Antibody Fv design against a bacterial HTH arsR-type domain-containing protein

Target, an HTH arsR-type domain-containing protein (residues unprefixed): MFNELDPILNSPVRLAVMSILLTVKHAQFNDLLKETQTTQGNLSHQLKKLQEAGYVQIQKTFKNNYPLTIIHISETGKKAFEVYVENIKTYLHLNENNT

Starting Fv (H: for heavy, L: for light, each chain numbered sequentially): VH: EVQLVQSGAEVKKPGSSVKVSCKASGGTFSNYDFSWVRQAPGQGLEWMGGILLKNGATNYAQKFQGRVTITADESTSTAYMELSSLRSEDTAVYYCAREDDIGFGFDSWGQGTLVTVSS VL: NFMLTQPHSVSESPGKTVTISCTRSSGDIVSYVVYWYQQRPGSAPTTVIYRADERPSGVPDRFSGSIDSSSNSASLTISGLKTEDEADYYCQSYDDSSTEIVFGGGTKLTVL

Computed backbone of the complex, before any changes:
Amino acid sequence: MFNELDPILNSPVRLAVMSILLTVKHAQFNDLLKETQTTQGNLSHQLKKLQEAGYVQIQKTFKNNYPLTIIHISETGKKAFEVYVENIKTYLHLNENNT
Amino acid sequence: EVQLVQSGAEVKKPGSSVKVSCKASGGTFSNYDFSWVRQAPGQGLEWMGGILLKNGATNYAQKFQGRVTITADESTSTAYMELSSLRSEDTAVYYCAREDDIGFGFDSWGQGTLVTVSS
Amino acid sequence: NFMLTQPHSVSESPGKTVTISCTRSSGDIVSYVVYWYQQRPGSAPTTVIYRADERPSGVPDRFSGSIDSSSNSASLTISGLKTEDEADYYCQSYDDSSTEIVFGGGTKLTVL
Repeated sequence: MFNELDPILNSPVRLAVMSILLTVKHAQFNDLLKETQTTQGNLSHQLKKLQEAGYVQIQKTFKNNYPLTIIHISETGKKAFEVYVENIKTYLHLNENNT
Repeated sequence: EVQLVQSGAEVKKPGSSVKVSCKASGGTFSNYDFSWVRQAPGQGLEWMGGILLKNGATNYAQKFQGRVTITADESTSTAYMELSSLRSEDTAVYYCAREDDIGFGFDSWGQGTLVTVSS
Repeated sequence: NFMLTQPHSVSESPGKTVTISCTRSSGDIVSYVVYWYQQRPGSAPTTVIYRADERPSGVPDRFSGSIDSSSNSASLTISGLKTEDEADYYCQSYDDSSTEIVFGGGTKLTVL
């Protein structure tokens, strides 16, 4: 039986963002742009979807008078990623049980 | 939808101050970030400064540093911009704008407040 | 600080397509968020594109935005031009290497 994959996380860019944030807890928008190698518009769109799902928080700030946007992973997001990892295991082992 | 309603036009003498208000409606005021942008007659848009209400931070354009103060009053859902030591070149329309929640661009604009500085 | 350069004016006929450029003087435009505003005569600005290529609710889909890394520029494209599109158009950006929010000089669009 294939478990449902979280449709919010079942996206290359959104999955990559969450994977990065699990490691570093938070990242600047510019760093996520570089790491995911997507466009400003696409990254912004994907971050809004993650925020609407409650998986990230988006923080604007003036750090030493510099405008910065920082993305934080939420506890809900961490949990959702863990569930996603468990569920994708059934997809990764689909043909291994034929032996 | 957020609506931003600004105070009325003002005529000021050189050397005085002006305080323009921007009342916000719709949504939760304490989650808003605001900028003030001015436009001299026949000129383009010029950023003056902003306030991030969620964390209380302010920042001002260097040109206005020391003359501009941006504040907010949560009890009245109103942001303010005060510009002191007015000169004739400060004659402009002053806009408040609500900042986007991801970047430092604007998704809502007030109607503008004409400030005229004349002797 | 960086500058955003726009053409002073552009014109085109109703029903045609126009593109307004916005070129960044230093730093890589693809790394920083870009916005576009429309200002009709005597009116406040309104936002027509945010985050390079997204339209706010109520903005017609004939407005589109794009980024070109090879020319270090953003573009606003308006297809199917209507007379109500006659306005000044401003690009705007920011970055973590400047303490200020920067507008382009503005472009007057005339629909002939």

All structures and outcomes here come from prediction, and no affinity has been measured.

Round 1. The substitution L to D at position H:52, in CDR-H2, is predicted to weaken binding greatly. H:L52 rests against target residues K60, T61 and F62, whereas the aspartate variant cannot be placed reliably on the target. A short, charged side chain is probably a poor substitute for leucine against an aromatic ring and the aliphatic stem of a lysine. The starting design remains the current lead.

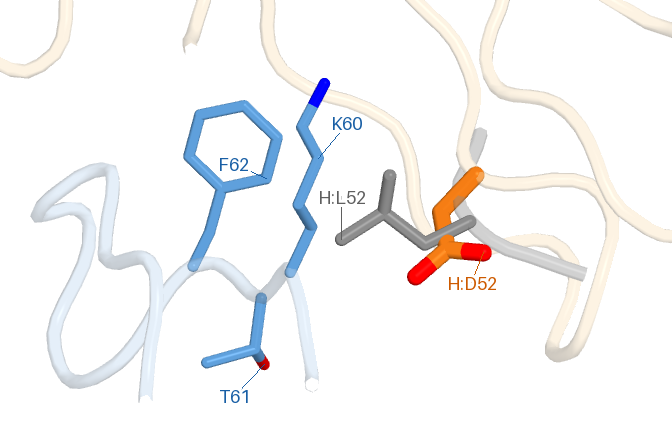
L to D at position H:52, with the old side chain in gray, the new one in orange, and target K60, T61 and F62 in blue. The close-ups each come from a single predicted structure, whose polar contacts are dashed; the text follows the consensus of the predictions, so the two can differ.

Round 2. With S to L at position L:98, in CDR-L3, the modelled interaction gets weaker. The serine only grazes Y66 and P67, and the leucine variant has no dependable bound structure. The loop may need a small or polar residue here, although such light contacts do not establish a cause. The serine stays.

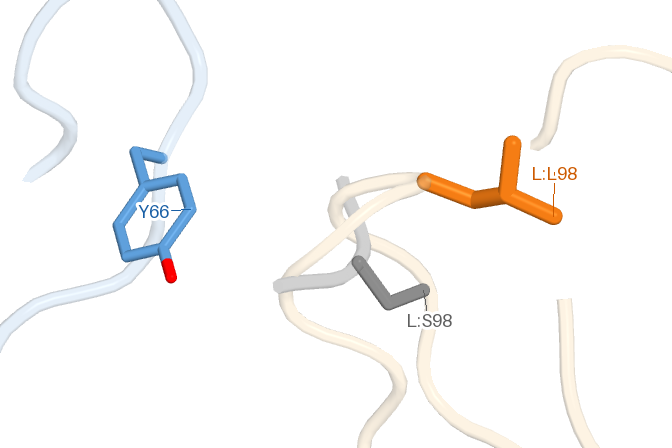
S to L at position L:98, shown with target Y66.

Round 3. The substitution is L to Y at position H:52, and the modelled interface deteriorates sharply. Tyrosine yields no trustworthy binding geometry to compare with the packing of leucine against K60, T61 and F62. Since a small acid and a large aromatic both fare badly, the site seems to prefer a medium-sized nonpolar side chain. H:L52 is retained.

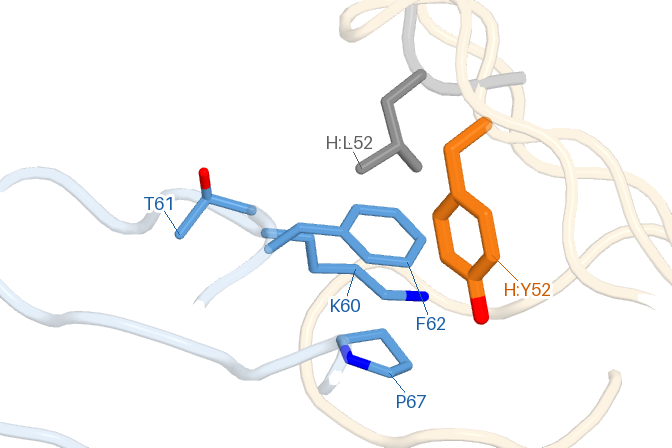
L to Y at position H:52, shown with target K60, T61, F62 and P67.

Round 4. Changing E to T at position L:54, in CDR-L2, is predicted to strengthen binding. The glutamate lies at the edge of the interface, brushing G41 and H45, and the threonine brushes only G41. No new contact explains the gain, though shedding a charge or a long flexible side chain at the rim may help. This variant becomes the current lead.

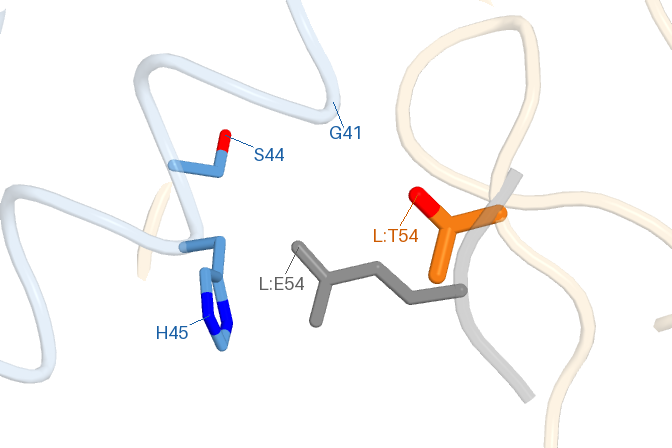
E to T at position L:54, shown with target G41, S44 and H45.

Round 5. After V to L at position L:33, in CDR-L1, the modelled interface improves. Valine packs against F29, and leucine keeps that contact while also reaching Q40, which the CDR-L1 backbone already holds through hydrogen bonds. The extra carbon plausibly fills space between the two target residues while keeping the surface next to F29 nonpolar. L:L33 is carried forward.

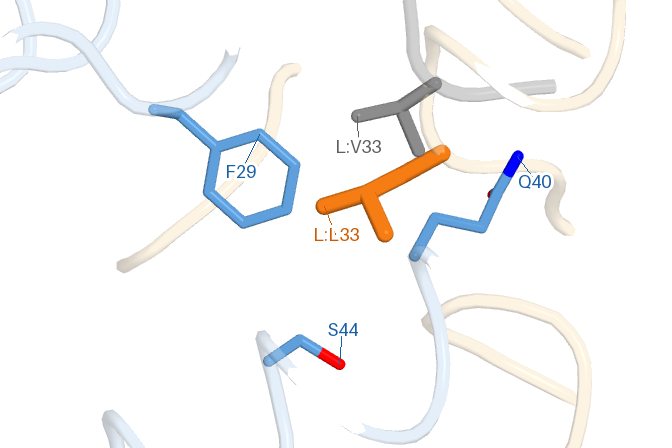
V to L at position L:33, shown with target F29, Q40 and S44.

Round 6. This round makes S to L at position L:31, also in CDR-L1, and the modelled interaction gets stronger. The serine makes only glancing contact with target F29, N30, L33 and Q40. Leucine settles against K34, and the framework residue L:I67 gains contact with Q40. The methylene groups of lysine offer a nonpolar surface, so the benefit may come from covering them, from a small shift around Q40, or from both. The current lead takes up L:L31.

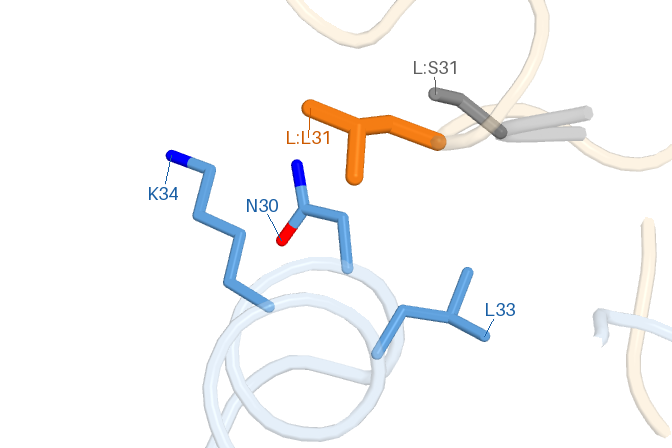
S to L at position L:31, shown with target N30, L33 and K34.

Round 7. Substituting N to K at position H:59, in CDR-H2, leaves predicted binding about the same. Both side chains lie against F62 and N65, but only asparagine hydrogen-bonds to the N65 backbone. That bond apparently contributes little, or the longer lysine makes up for it. The current lead keeps H:N59.

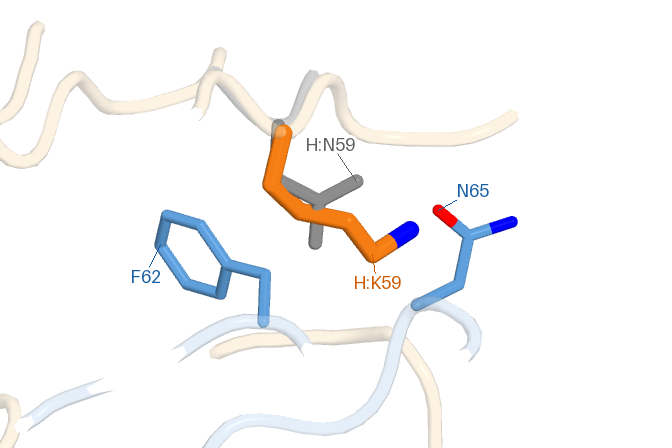
N to K at position H:59, shown with target F62 and N65.

Round 8. With E to I at position H:99, in CDR-H3, the modelled interaction holds steady. A salt bridge to K60 gives way to a marginal contact. Elsewhere, L:L31 gains packing against target L33, and L:R51 meets K48 but loses its backbone-to-backbone hydrogen bond with G41. These changes may offset one another, and H:D33, which also pairs with K60, may make a second acid dispensable. The substitution is not kept.

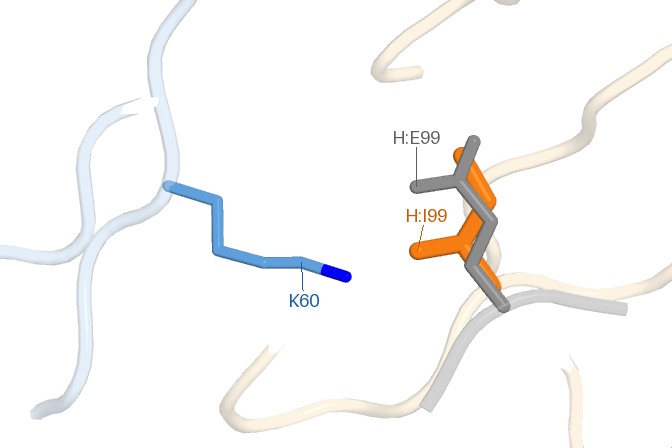
E to I at position H:99, shown with target K60.

Round 9. Three substitutions come together: A to S at position H:57, A to G at position L:52, and D to N at position L:96. Jointly they are predicted to strengthen binding. In CDR-H2, the packing of H:A57 against F62 fades to a light touch with serine. In CDR-L2, L:A52 packs against Q40, whereas L:G52 hydrogen-bonds to it through the backbone, perhaps because losing the methyl group allows a closer approach. In CDR-L3, L:D96 hydrogen-bonds to N30, whereas the neutral L:N96 bonds to the P67 backbone and rests against L68. An amide can donate a hydrogen bond to a backbone carbonyl, which a carboxylate cannot. L:Y32 also gains packing against N30. No single substitution can be given the credit, and all three enter the current lead.

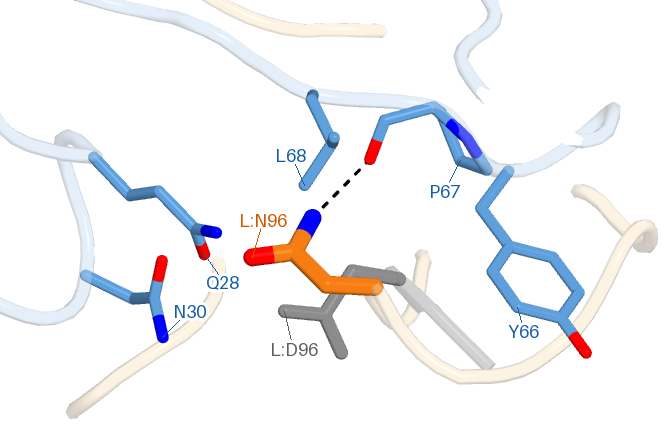
D to N at position L:96, shown with target Q28, N30, Y66, P67 and L68.

Round 10. The substitution V to Q at position L:30, in CDR-L1, makes no appreciable difference to predicted binding. Either residue hydrogen-bonds to Q40 through its backbone, which probably explains why the side chain matters so little. The valine remains.

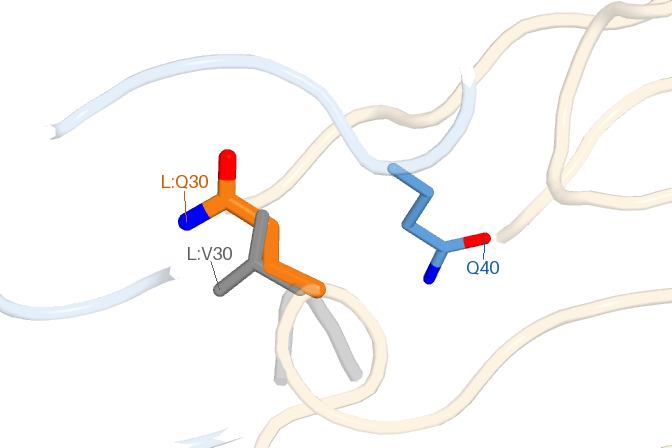
V to Q at position L:30, shown with target Q40.

Round 11. This round combines D to L at position H:33, N to Y at position L:96, and S to M at position L:97. The modelled interaction gets much weaker. In CDR-H1, the salt bridge from H:D33 to K60 is replaced by leucine packing against F62. In CDR-L3, L:Y96 loses the hold of asparagine on P67 and L68, L:M97 loses the faint contact of serine with Y66, and neither engages the target consistently. Although H:S57 gains packing against F62, H:L52 parts from T61, and H:N55 and H:N59 lose their hydrogen bonds to the backbones of K60 and N65, respectively. The missing charge pair, the added bulk in CDR-L3, or both could be unseating the Fv. None of the three is adopted.

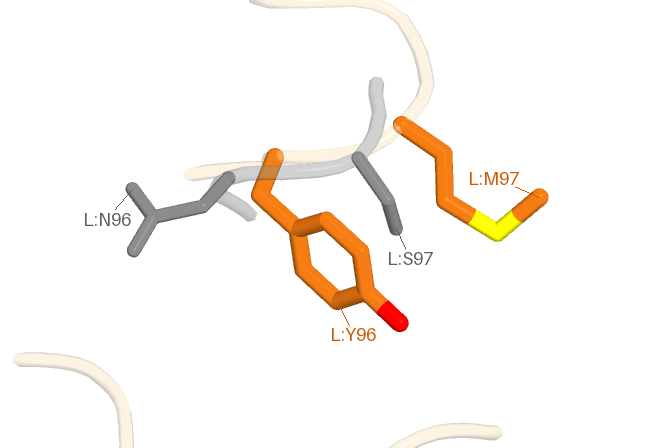
N to Y at position L:96 and S to M at position L:97, with the old binder overlaid on the new pose and no target residue near enough to draw.

Round 12. Following V to F at position L:30, the modelled interface is about as good as before. The backbone hydrogen bond to Q40 persists, and the ring adds packing against target L33 and T38. Additional contact therefore need not bring a predicted gain, possibly because the cost of accommodating the ring cancels its benefit. The current lead is unchanged.

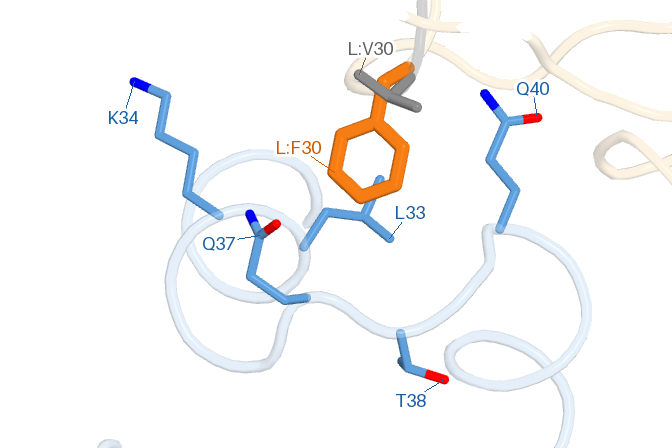
V to F at position L:30, shown with target L33, K34, Q37, T38 and Q40.

Round 13. Changing S to D at position L:97 has essentially no effect on predicted binding. Serine and aspartate both just skim Y66, which suggests a peripheral site where a charge can stay solvated. L:S97 is kept.

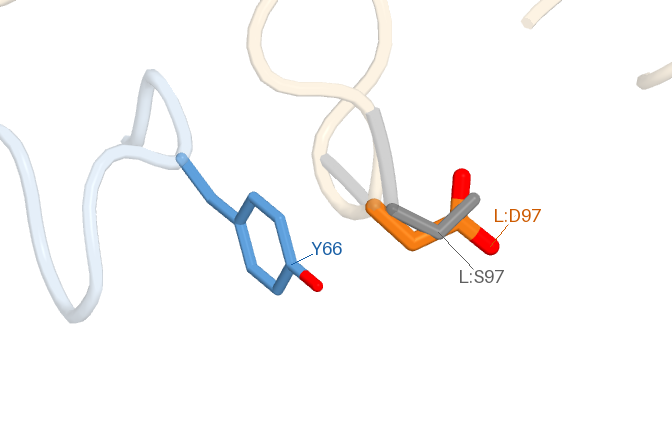
S to D at position L:97, shown with target Y66.

Round 14. The substitution is N to V at position L:96, and the modelled interaction stays about as strong. Valine gives up the hydrogen bond to the P67 backbone but still sits against L68. That bond thus looks dispensable, and a compact, uncharged side chain beside L68 may be what counts. The asparagine stays in the current lead.

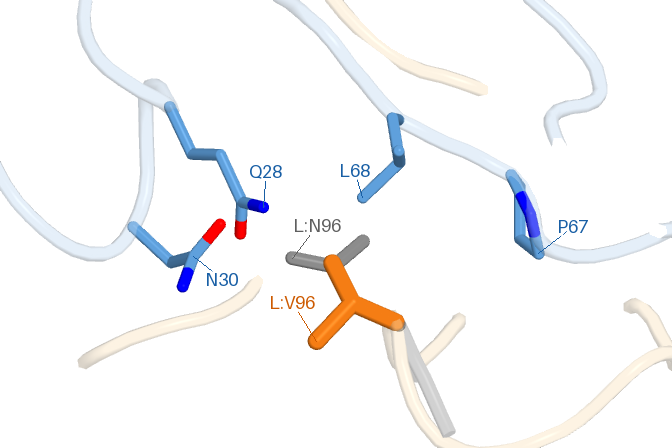
N to V at position L:96, shown with target Q28, N30, P67 and L68.

Round 15. The light chain receives L to D at position L:31, L to V at position L:33, and N to D at position L:96, and the modelled interface deteriorates severely. L:D31 still lies against K34 but forms no salt bridge, despite the opposite charges. L:V33 keeps F29 and no longer reaches Q40. L:D96 trades the P67 hydrogen bond and L68 packing for faint contacts with Q28, N30, Y66 and L68. L:R51 gains a hydrogen bond to S44, but L:V30 loses its backbone bond to Q40 and L:Y32 its packing against N30. A looser grip by both CDR-L1 and CDR-L3 is a likely explanation, though the share of each substitution is unknown. All three are set aside.

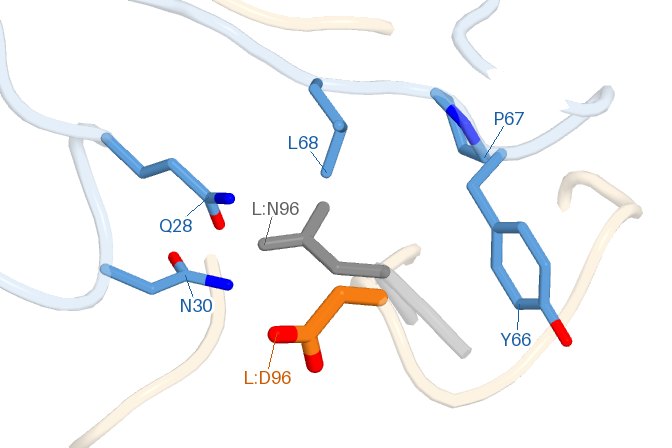
N to D at position L:96, shown with target Q28, N30, Y66, P67 and L68.

The best design overall is the one from round 9, which has a confidently modelled interface and is predicted to bind far more strongly than the starting Fv. Its new residues are H:S57, L:L31, L:L33, L:G52, L:T54 and L:N96.

Final Fv: VH: EVQLVQSGAEVKKPGSSVKVSCKASGGTFSNYDFSWVRQAPGQGLEWMGGILLKNGSTNYAQKFQGRVTITADESTSTAYMELSSLRSEDTAVYYCAREDDIGFGFDSWGQGTLVTVSS VL: NFMLTQPHSVSESPGKTVTISCTRSSGDIVLYLVYWYQQRPGSAPTTVIYRGDTRPSGVPDRFSGSIDSSSNSASLTISGLKTEDEADYYCQSYDNSSTEIVFGGGTKLTVL

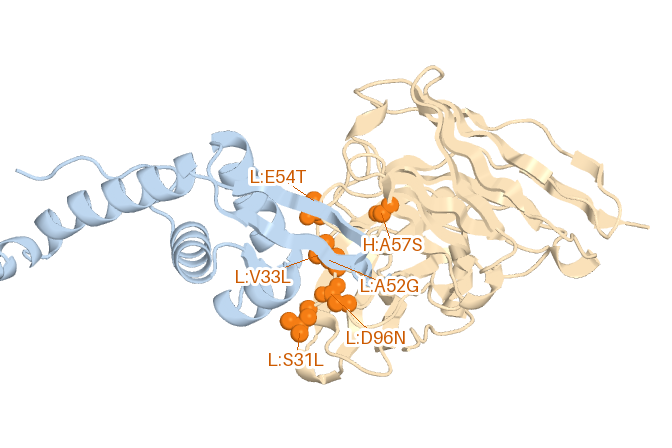
The whole final complex, with the target in pale blue, the binder in pale orange, and side chains that differ from the start as orange spheres.

Against this target, the predictions favor a binder organized around K60 and Q40. The heavy chain surrounds K60 with salt bridges from H:D33 and H:E99 and backbone hydrogen bonds from H:D100 and H:G103, although H:E99 can give way to isoleucine at little predicted cost. Beside them, H:L52 and H:F104 cover K60 and F62, and leucine is strongly preferred to aspartate or tyrosine at H:52. H:D101 pairs with K48, and H:I102 lies against F29, S44, K48 and I58. Positions H:100 to H:104 are never varied, so their importance is inferred from contacts alone.

On the light chain, the predictions favor backbone hydrogen bonds to Q40 from CDR-L1, supported by leucine at L:33 against F29 and Q40 and leucine at L:31 against K34. They prefer threonine to glutamate at L:54 and appear to favor a compact, neutral residue such as asparagine or valine at L:96. Positions H:59, L:30 and L:97 tolerate the single substitutions tried, without benefit. The predictions argue against leucine at L:98, against removing the H:D33 charge while enlarging L:96 and L:97, and against placing acids at L:31 and L:96 while shortening the side chain at L:33.